The target is a DUF4411 family protein from the PVC group.

Target sequence: MYVFDTNIFRYLDNMYPKRFTSLWQHLDKLVAEKRLWSVKEVFNEIEYVCQSSHVADWAKNNRTIFRKPQSTEEYKIIMEIFKYPQYRDFIRKEHLLKGYPVADPFIIASAKVNNAFVVTQEKLVKNGARIPNACLVLETQCINMEQFLEREKLEF

Starting binder: QMSEKELKFYGYVIASQLERDAKEDGTEPDRDELYAFLREIFDDFTDEEIDKVADFVLEAFYEMMAQ

Folding the sequences together gives this model.
Amino acid sequence: MYVFDTNIFRYLDNMYPKRFTSLWQHLDKLVAEKRLWSVKEVFNEIEYVCQSSHVADWAKNNRTIFRKPQSTEEYKIIMEIFKYPQYRDFIRKEHLLKGYPVADPFIIASAKVNNAFVVTQEKLVKNGARIPNACLVLETQCINMEQFLEREKLEF
Amino acid sequence: QMSEKELKFYGYVIASQLERDAKEDGTEPDRDELYAFLREIFDDFTDEEIDKVADFVLEAFYEMMAQ
């Protein structure tokens, strides 16, 4: 099971469906099997960063996979992650997103509660505070796009 | 020990979730349900901190709904 970060969708924006048909068919299969999802906050970011693209169209056609928090336990994890100042300072940046909070805590919490992989292009850096660092602390599995493709045996 | 700025931030995050729910299905926050929810997710907060977050949630929610 996989939870996609916004930057995975940005990566996929370079993978045109007509040229990468097997990739997109496999993603649709994972969605149908409920093995691939994301969060509502990522949907909002896609509307901004992938504007008028095949990825934005795909997201709209698959809107139901962009989840809101589904339990009090998930909210507790989200709020614990927001205790880190780097996530609280994003409100000013979120004016472009109409005051929506940054997606990172929601992605990590959804994956943690469901024992899923976080899939992100963010890099683990020493003393960093990005998704891979938070996943390490919360014992949540975190992989990049290449590792996702390897796990799913996608060659193209 | 939470500052007012930090409590406002939590209020804003929760209000954004409630505003989304209200726009999807018309659900409005109930103060007693909100209080119970906040006590569960912020189990290390004082009663005063919970009261402040609740006030910020409701203030932000109705401000968002007025847009």

All structures and changes in binding described here come from calculation, not experiment.

## Round 1

Binder Met2 and Tyr12 have no steady target contact, and Ser16 grazes target Pro101. What do M2R, Y12F and S16R do?

Prediction: Binding is stronger, and this design becomes the reference. Phe12 packs against target Phe90, Gly99 and Tyr100, while Arg16 meets Tyr100 and hydrogen-bonds to the Gly99 backbone. This added grip on a target loop probably outweighs placing Arg2 near the like charge of target Lys83.

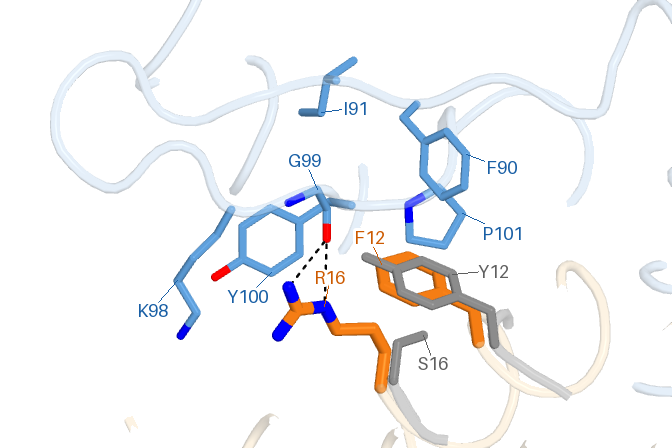
Y12F and S16R near target Phe90, Gly99 and Tyr100, with old side chains gray, new ones orange and target residues blue. Throughout, dashed lines are the polar contacts of just the one model drawn; the text counts only contacts that most of the models share.

## Round 2

Binder Val13 touches target Met79, Phe82 and Pro101, Asp21 pairs with target Lys68, and Phe42 rests on Met79. How do V13Y, D21Y and F42Y fare?

Prediction: They are strongly disfavored by the calculation, which finds no reliable pose. Tyrosine may be too bulky at position 13, and it cannot form Asp21's salt bridge.

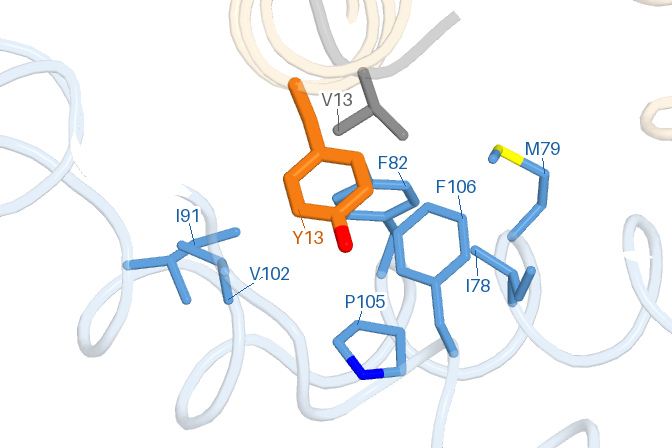
V13Y beside target Met79, Phe82 and Phe106.

## Round 3

Binder Glu6 forms a salt bridge with target Arg88, Phe9 lies against Phe82 and Arg88, and Arg20 pairs with Glu41. What follows from E6D, F9V and R20E?

Prediction: Affinity is much lower. Asp6 keeps the salt bridge, but Val9 trades its partners for target Ile91, and Glu20 sits near Glu41. Lost packing and charge repulsion are both plausible causes.

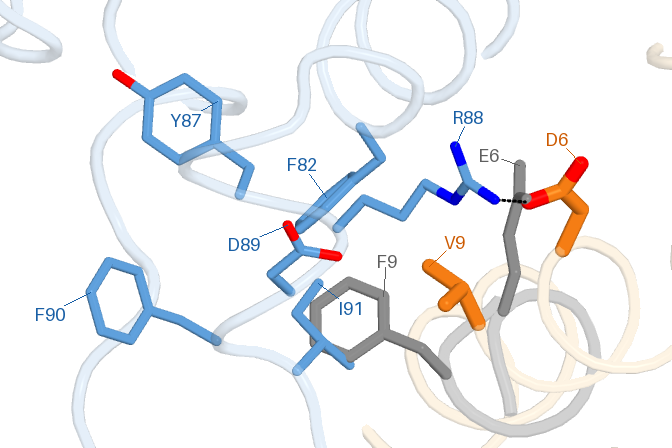
F9V and E6D near target Phe82, Arg88 and Ile91.

## Round 4

Binder Glu6 pairs with target Arg88, while Val13 and Phe42 share target Met79. What about E6Y, V13M and F42I?

Prediction: The set is expected to hurt greatly. Met13 and Ile42 still touch Met79, and Tyr6 lies against Arg88 without a salt bridge. Binder Asp43 also loses target Lys76, so nonpolar contact may be failing to make up for lost charge pairs.

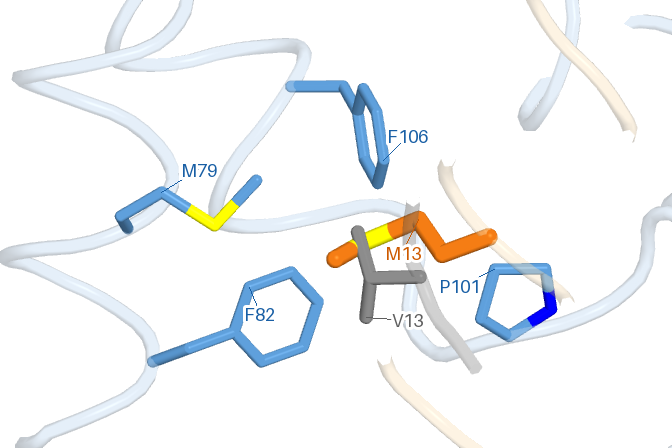
V13M among target Met79, Phe82, Pro101 and Phe106.

## Round 5

Binder Phe9 contacts target Phe82 and Arg88, and Phe12 contacts Phe90, Gly99 and Tyr100. What happens with F9V and F12Y?

Prediction: Binding is weaker. Val9 loses Phe82, Tyr12 turns to target Lys93 and Leu96, and binder Arg16 loses its backbone hydrogen bond. The phenylalanines probably seat the first helix better against this loop.

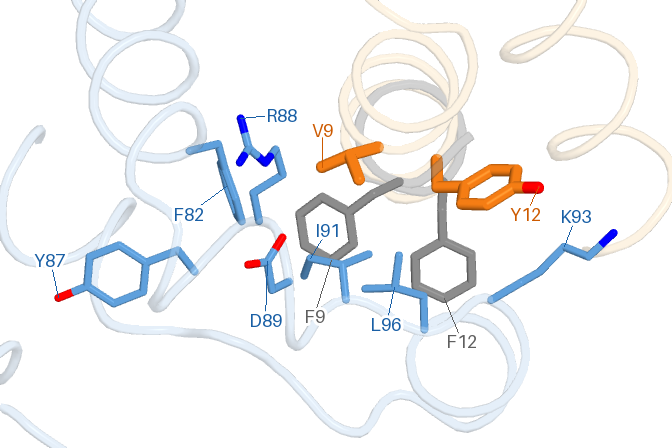
F9V and F12Y with target Phe82, Arg88, Lys93 and Leu96.

## Round 6

Binder Glu6 and Asp44 pair with target Arg88 and Lys83 respectively, and Phe42 covers Met79. How does the calculation rate E6L, F42G and D44N?

Prediction: It disfavors them heavily. Leu6 packs on target Phe82 and Arg88, but Gly42 and Asn44 make no lasting contact. Binder Val13 and Ile14 also leave Met79, suggesting a loosened hydrophobic center on top of the lost salt bridges.

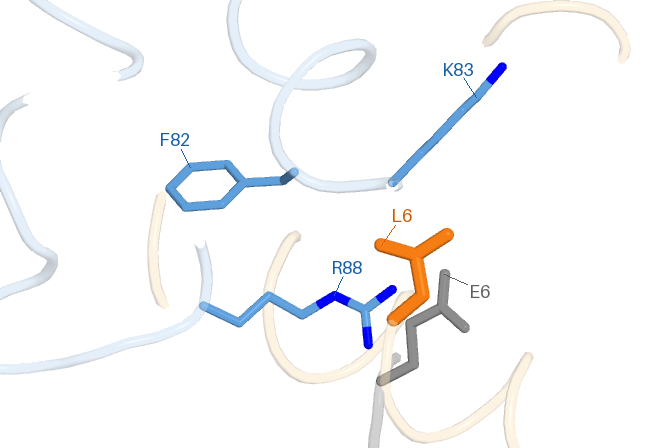
E6L near target Phe82, Lys83 and Arg88.

## Round 7

Binder Tyr10 leans on target Phe82, while Gln17 hydrogen-bonds to Glu41 and touches Tyr75. What do Y10Q and Q17Y bring?

Prediction: Binding is far weaker, and the binder cannot be placed with confidence. Removing an aromatic ring at position 10 or crowding position 17 could be responsible.

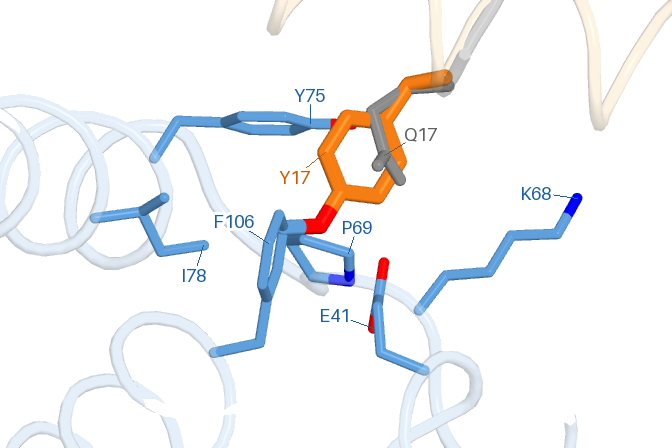
Q17Y near target Glu41, Tyr75 and Phe106.

## Round 8

Binder Phe9, Phe12 and Ile14 rest on target Phe82, Phe90 and Met79 respectively. What is the effect of F9L, F12Q and I14V?

Prediction: Affinity drops sharply. Leu9 retains Phe82, but Gln12 has no stable partner and Val14 hardly reaches Met79. The pose moves and binder Glu6 loses target Arg88, perhaps because smaller or more polar side chains anchor the helix poorly.

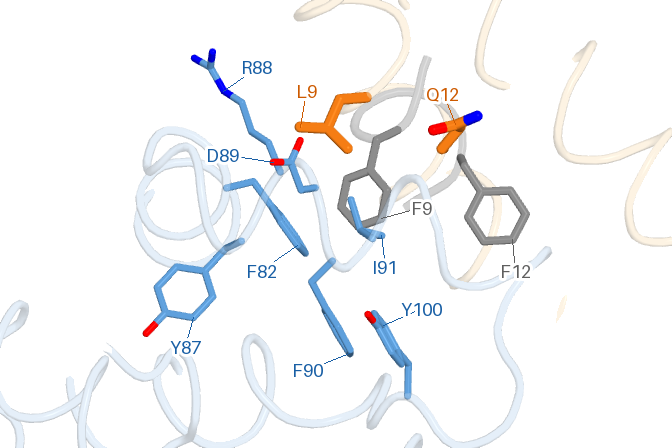
F9L and F12Q near target Phe82, Phe90 and Tyr100.

## Round 9

Binder Phe9 meets target Phe82 and Arg88, Arg16 bonds to the Gly99 backbone, and Ile41 lies against Lys76. Where do F9I, R16K and I41N lead?

Prediction: They are expected to hurt badly, and no dependable pose emerges. Lysine keeps the charge but lacks arginine's flat hydrogen-bonding group, which may matter alongside the reduced hydrophobic surface at positions 9 and 41.

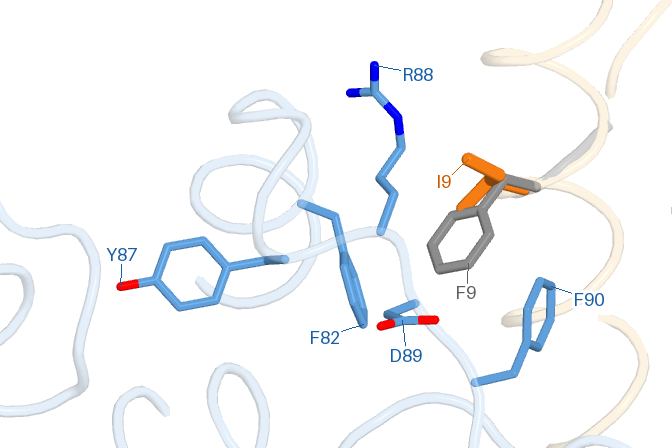
F9I laid onto the earlier design's pose, near target Phe82 and Arg88.

## Round 10

Binder Tyr10 touches target Phe82, Gln17 bonds to Glu41, and Ile41 contacts Lys76. How about Y10Q, Q17L and I41Q?

Prediction: The calculation strongly disfavors the combination and leaves its placement uncertain. Leucine cannot supply Gln17's hydrogen bond, though Y10Q, shared with round 7, could also be the cause.

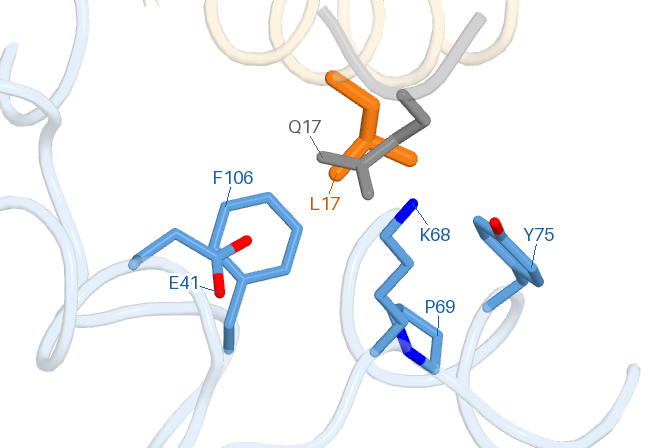
Q17L beside target Glu41, Tyr75 and Phe106.

## Round 11

Binder Glu6 pairs with target Arg88, and Phe42 sits on Met79. What changes with E6Q and F42H?

Prediction: Affinity is lower. In a shifted pose, Gln6 hydrogen-bonds to the Met79 backbone and His42 touches target Tyr75, Lys76 and Met79. These contacts apparently do not repay the lost salt bridge and binder Val13's departure from Met79.

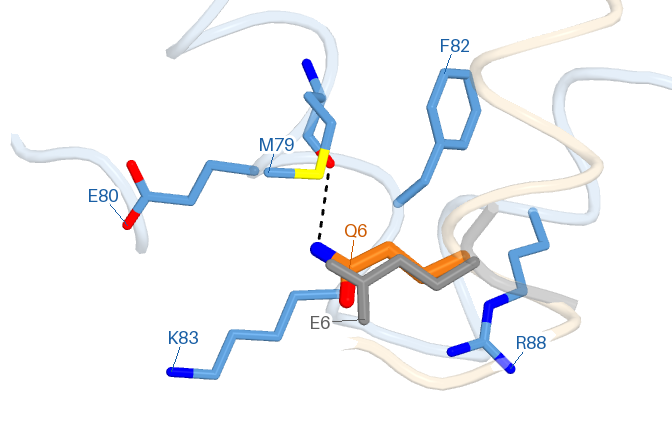
E6Q near target Met79, Phe82 and Arg88, with the old binder laid onto the new pose.

## Round 12

Binder Glu24 forms a salt bridge with target Lys68, and Glu40, in the second helix, touches Thr72. What comes of E24D and E40V?

Prediction: The pair is favored by the calculation, and this design is the new reference. Asp24 and Val40 keep the same partners, while binder Phe12 gains target Lys98 and Ile41 gains Tyr75. Valine may suit threonine's methyl group, but the contacts do not clearly explain the gain.

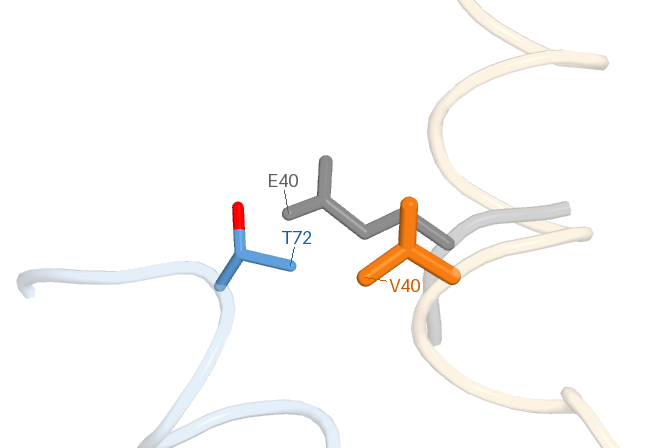
E40V beside target Thr72.

## Round 13

Binder Phe12 now contacts target Phe90, Leu97 and Lys98, Val13 meets Met79, Phe82 and Pro101, and Phe45 brushes Lys83. How do F12Y, V13S and F45W compare?

Prediction: Binding is much weaker, with no trustworthy pose. Serine seems a poor match for Val13's nonpolar surroundings, though the other replacements may contribute.

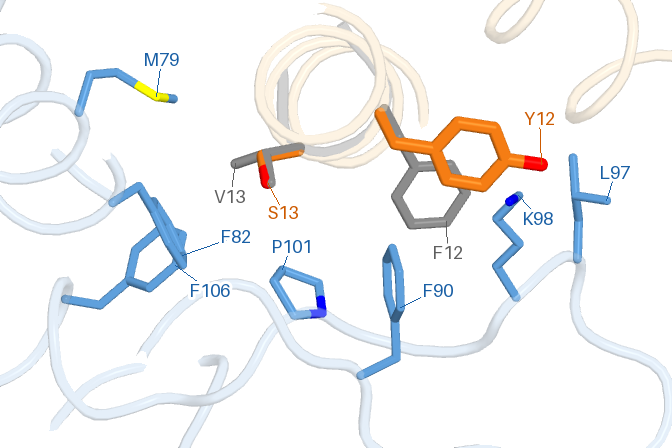
V13S and F12Y laid onto the earlier design's pose, near target Met79, Phe82 and Phe90.

## Round 14

Binder Phe9 spans target Phe82, Arg88, Asp89 and Phe90, while Phe45 only skims Lys83. What do F9T and F45T do?

Prediction: Affinity falls steeply. Thr9 keeps only Phe82 and Arg88, Thr45 makes no steady contact, and binder Phe12 slips off Phe90. Threonine is probably too small to replace the ring at position 9, and losing Phe45 might also unsettle the binder's fold.

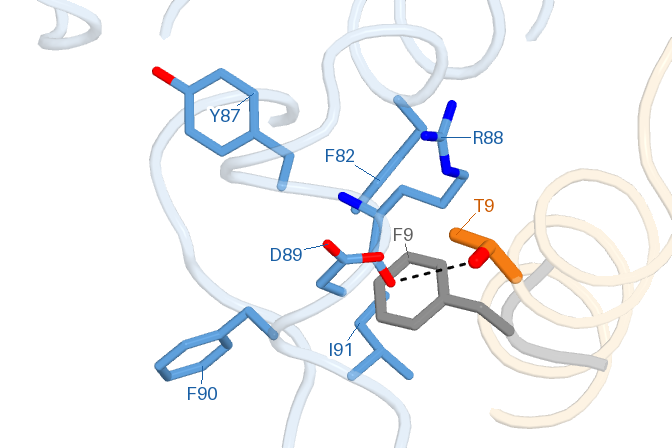
F9T near target Phe82, Arg88, Asp89 and Phe90.

## Round 15

Binder Phe12 touches target Phe90, while Arg20 and Asp44 pair with Glu41 and Lys83 respectively. What results from F12I, R20Q and D44E?

Prediction: They are expected to hurt. Ile12 moves to target Lys93 and Leu96 while keeping Leu97, Gln20 hydrogen-bonds to target Asn44, and Glu44 finds no steady partner. Losing the salt bridges and the Phe90 contact is the likely cost.

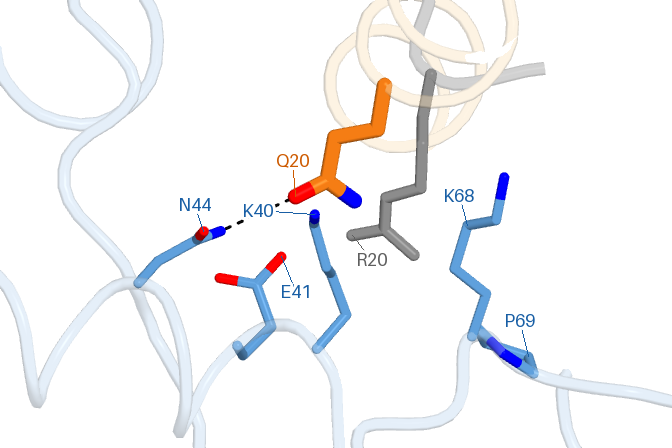
R20Q near target Lys40, Glu41 and Asn44.

## Round 16

Binder Arg16 packs against target Leu96 and Tyr100 and bonds to the Leu97 and Gly99 backbone, while Asp44 pairs with Lys83. What about R16E and D44T?

Prediction: Binding is far weaker. Both new side chains only graze the target. Glutamate cannot donate hydrogen bonds to backbone carbonyls and threonine cannot form a salt bridge, which probably explains the loss.

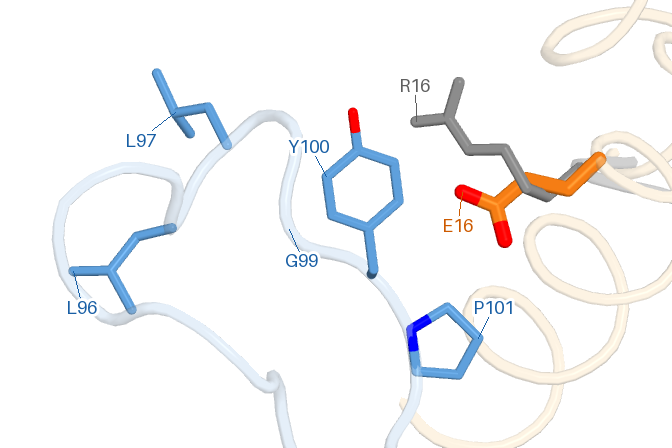
R16E near target Leu97, Gly99 and Tyr100.

## What the target wants

The best design comes from round 12 and carries M2R, Y12F, S16R, E24D and E40V. Its predicted affinity is much higher than the starting binder's, and its modelled interface is confident.

Final binder: QRSEKELKFYGFVIARQLERDAKDDGTEPDRDELYAFLRVIFDDFTDEEIDKVADFVLEAFYEMMAQ

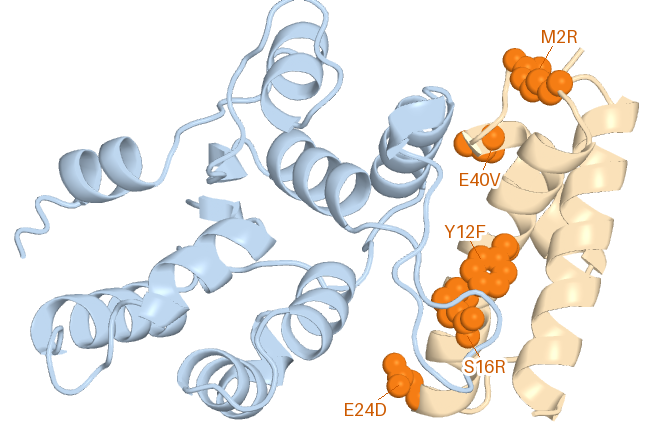
The final complex, with the target pale blue, the binder pale orange and side chains that differ from the start as orange spheres.

Because replacements always came in groups, each position's role is an inference. The predictions favor a hydrophobic center on target Met79 and Phe82, formed by binder Phe9, Tyr10, a compact Val13, Ile14 and Phe42. Against the target loop from Phe90 to Tyr100, they favor phenylalanine at binder position 12 and arginine at 16, which can hydrogen-bond to the backbone. Binder Val40 and Ile41 add nonpolar contact with target Thr72, Tyr75 and Lys76.

Around this center, the predictions favor complementary polar groups: binder Gln17 and Arg20 for target Glu41, and acids at binder position 6 for target Arg88, 21 and 24 for Lys68, 43 for Lys76 and 44 for Lys83. They argue against replacing the rings at binder positions 9, 10, 12 and 42, making position 13 bulky or polar, reversing the charge at 16 or 20, and trading salt bridges for extra packing.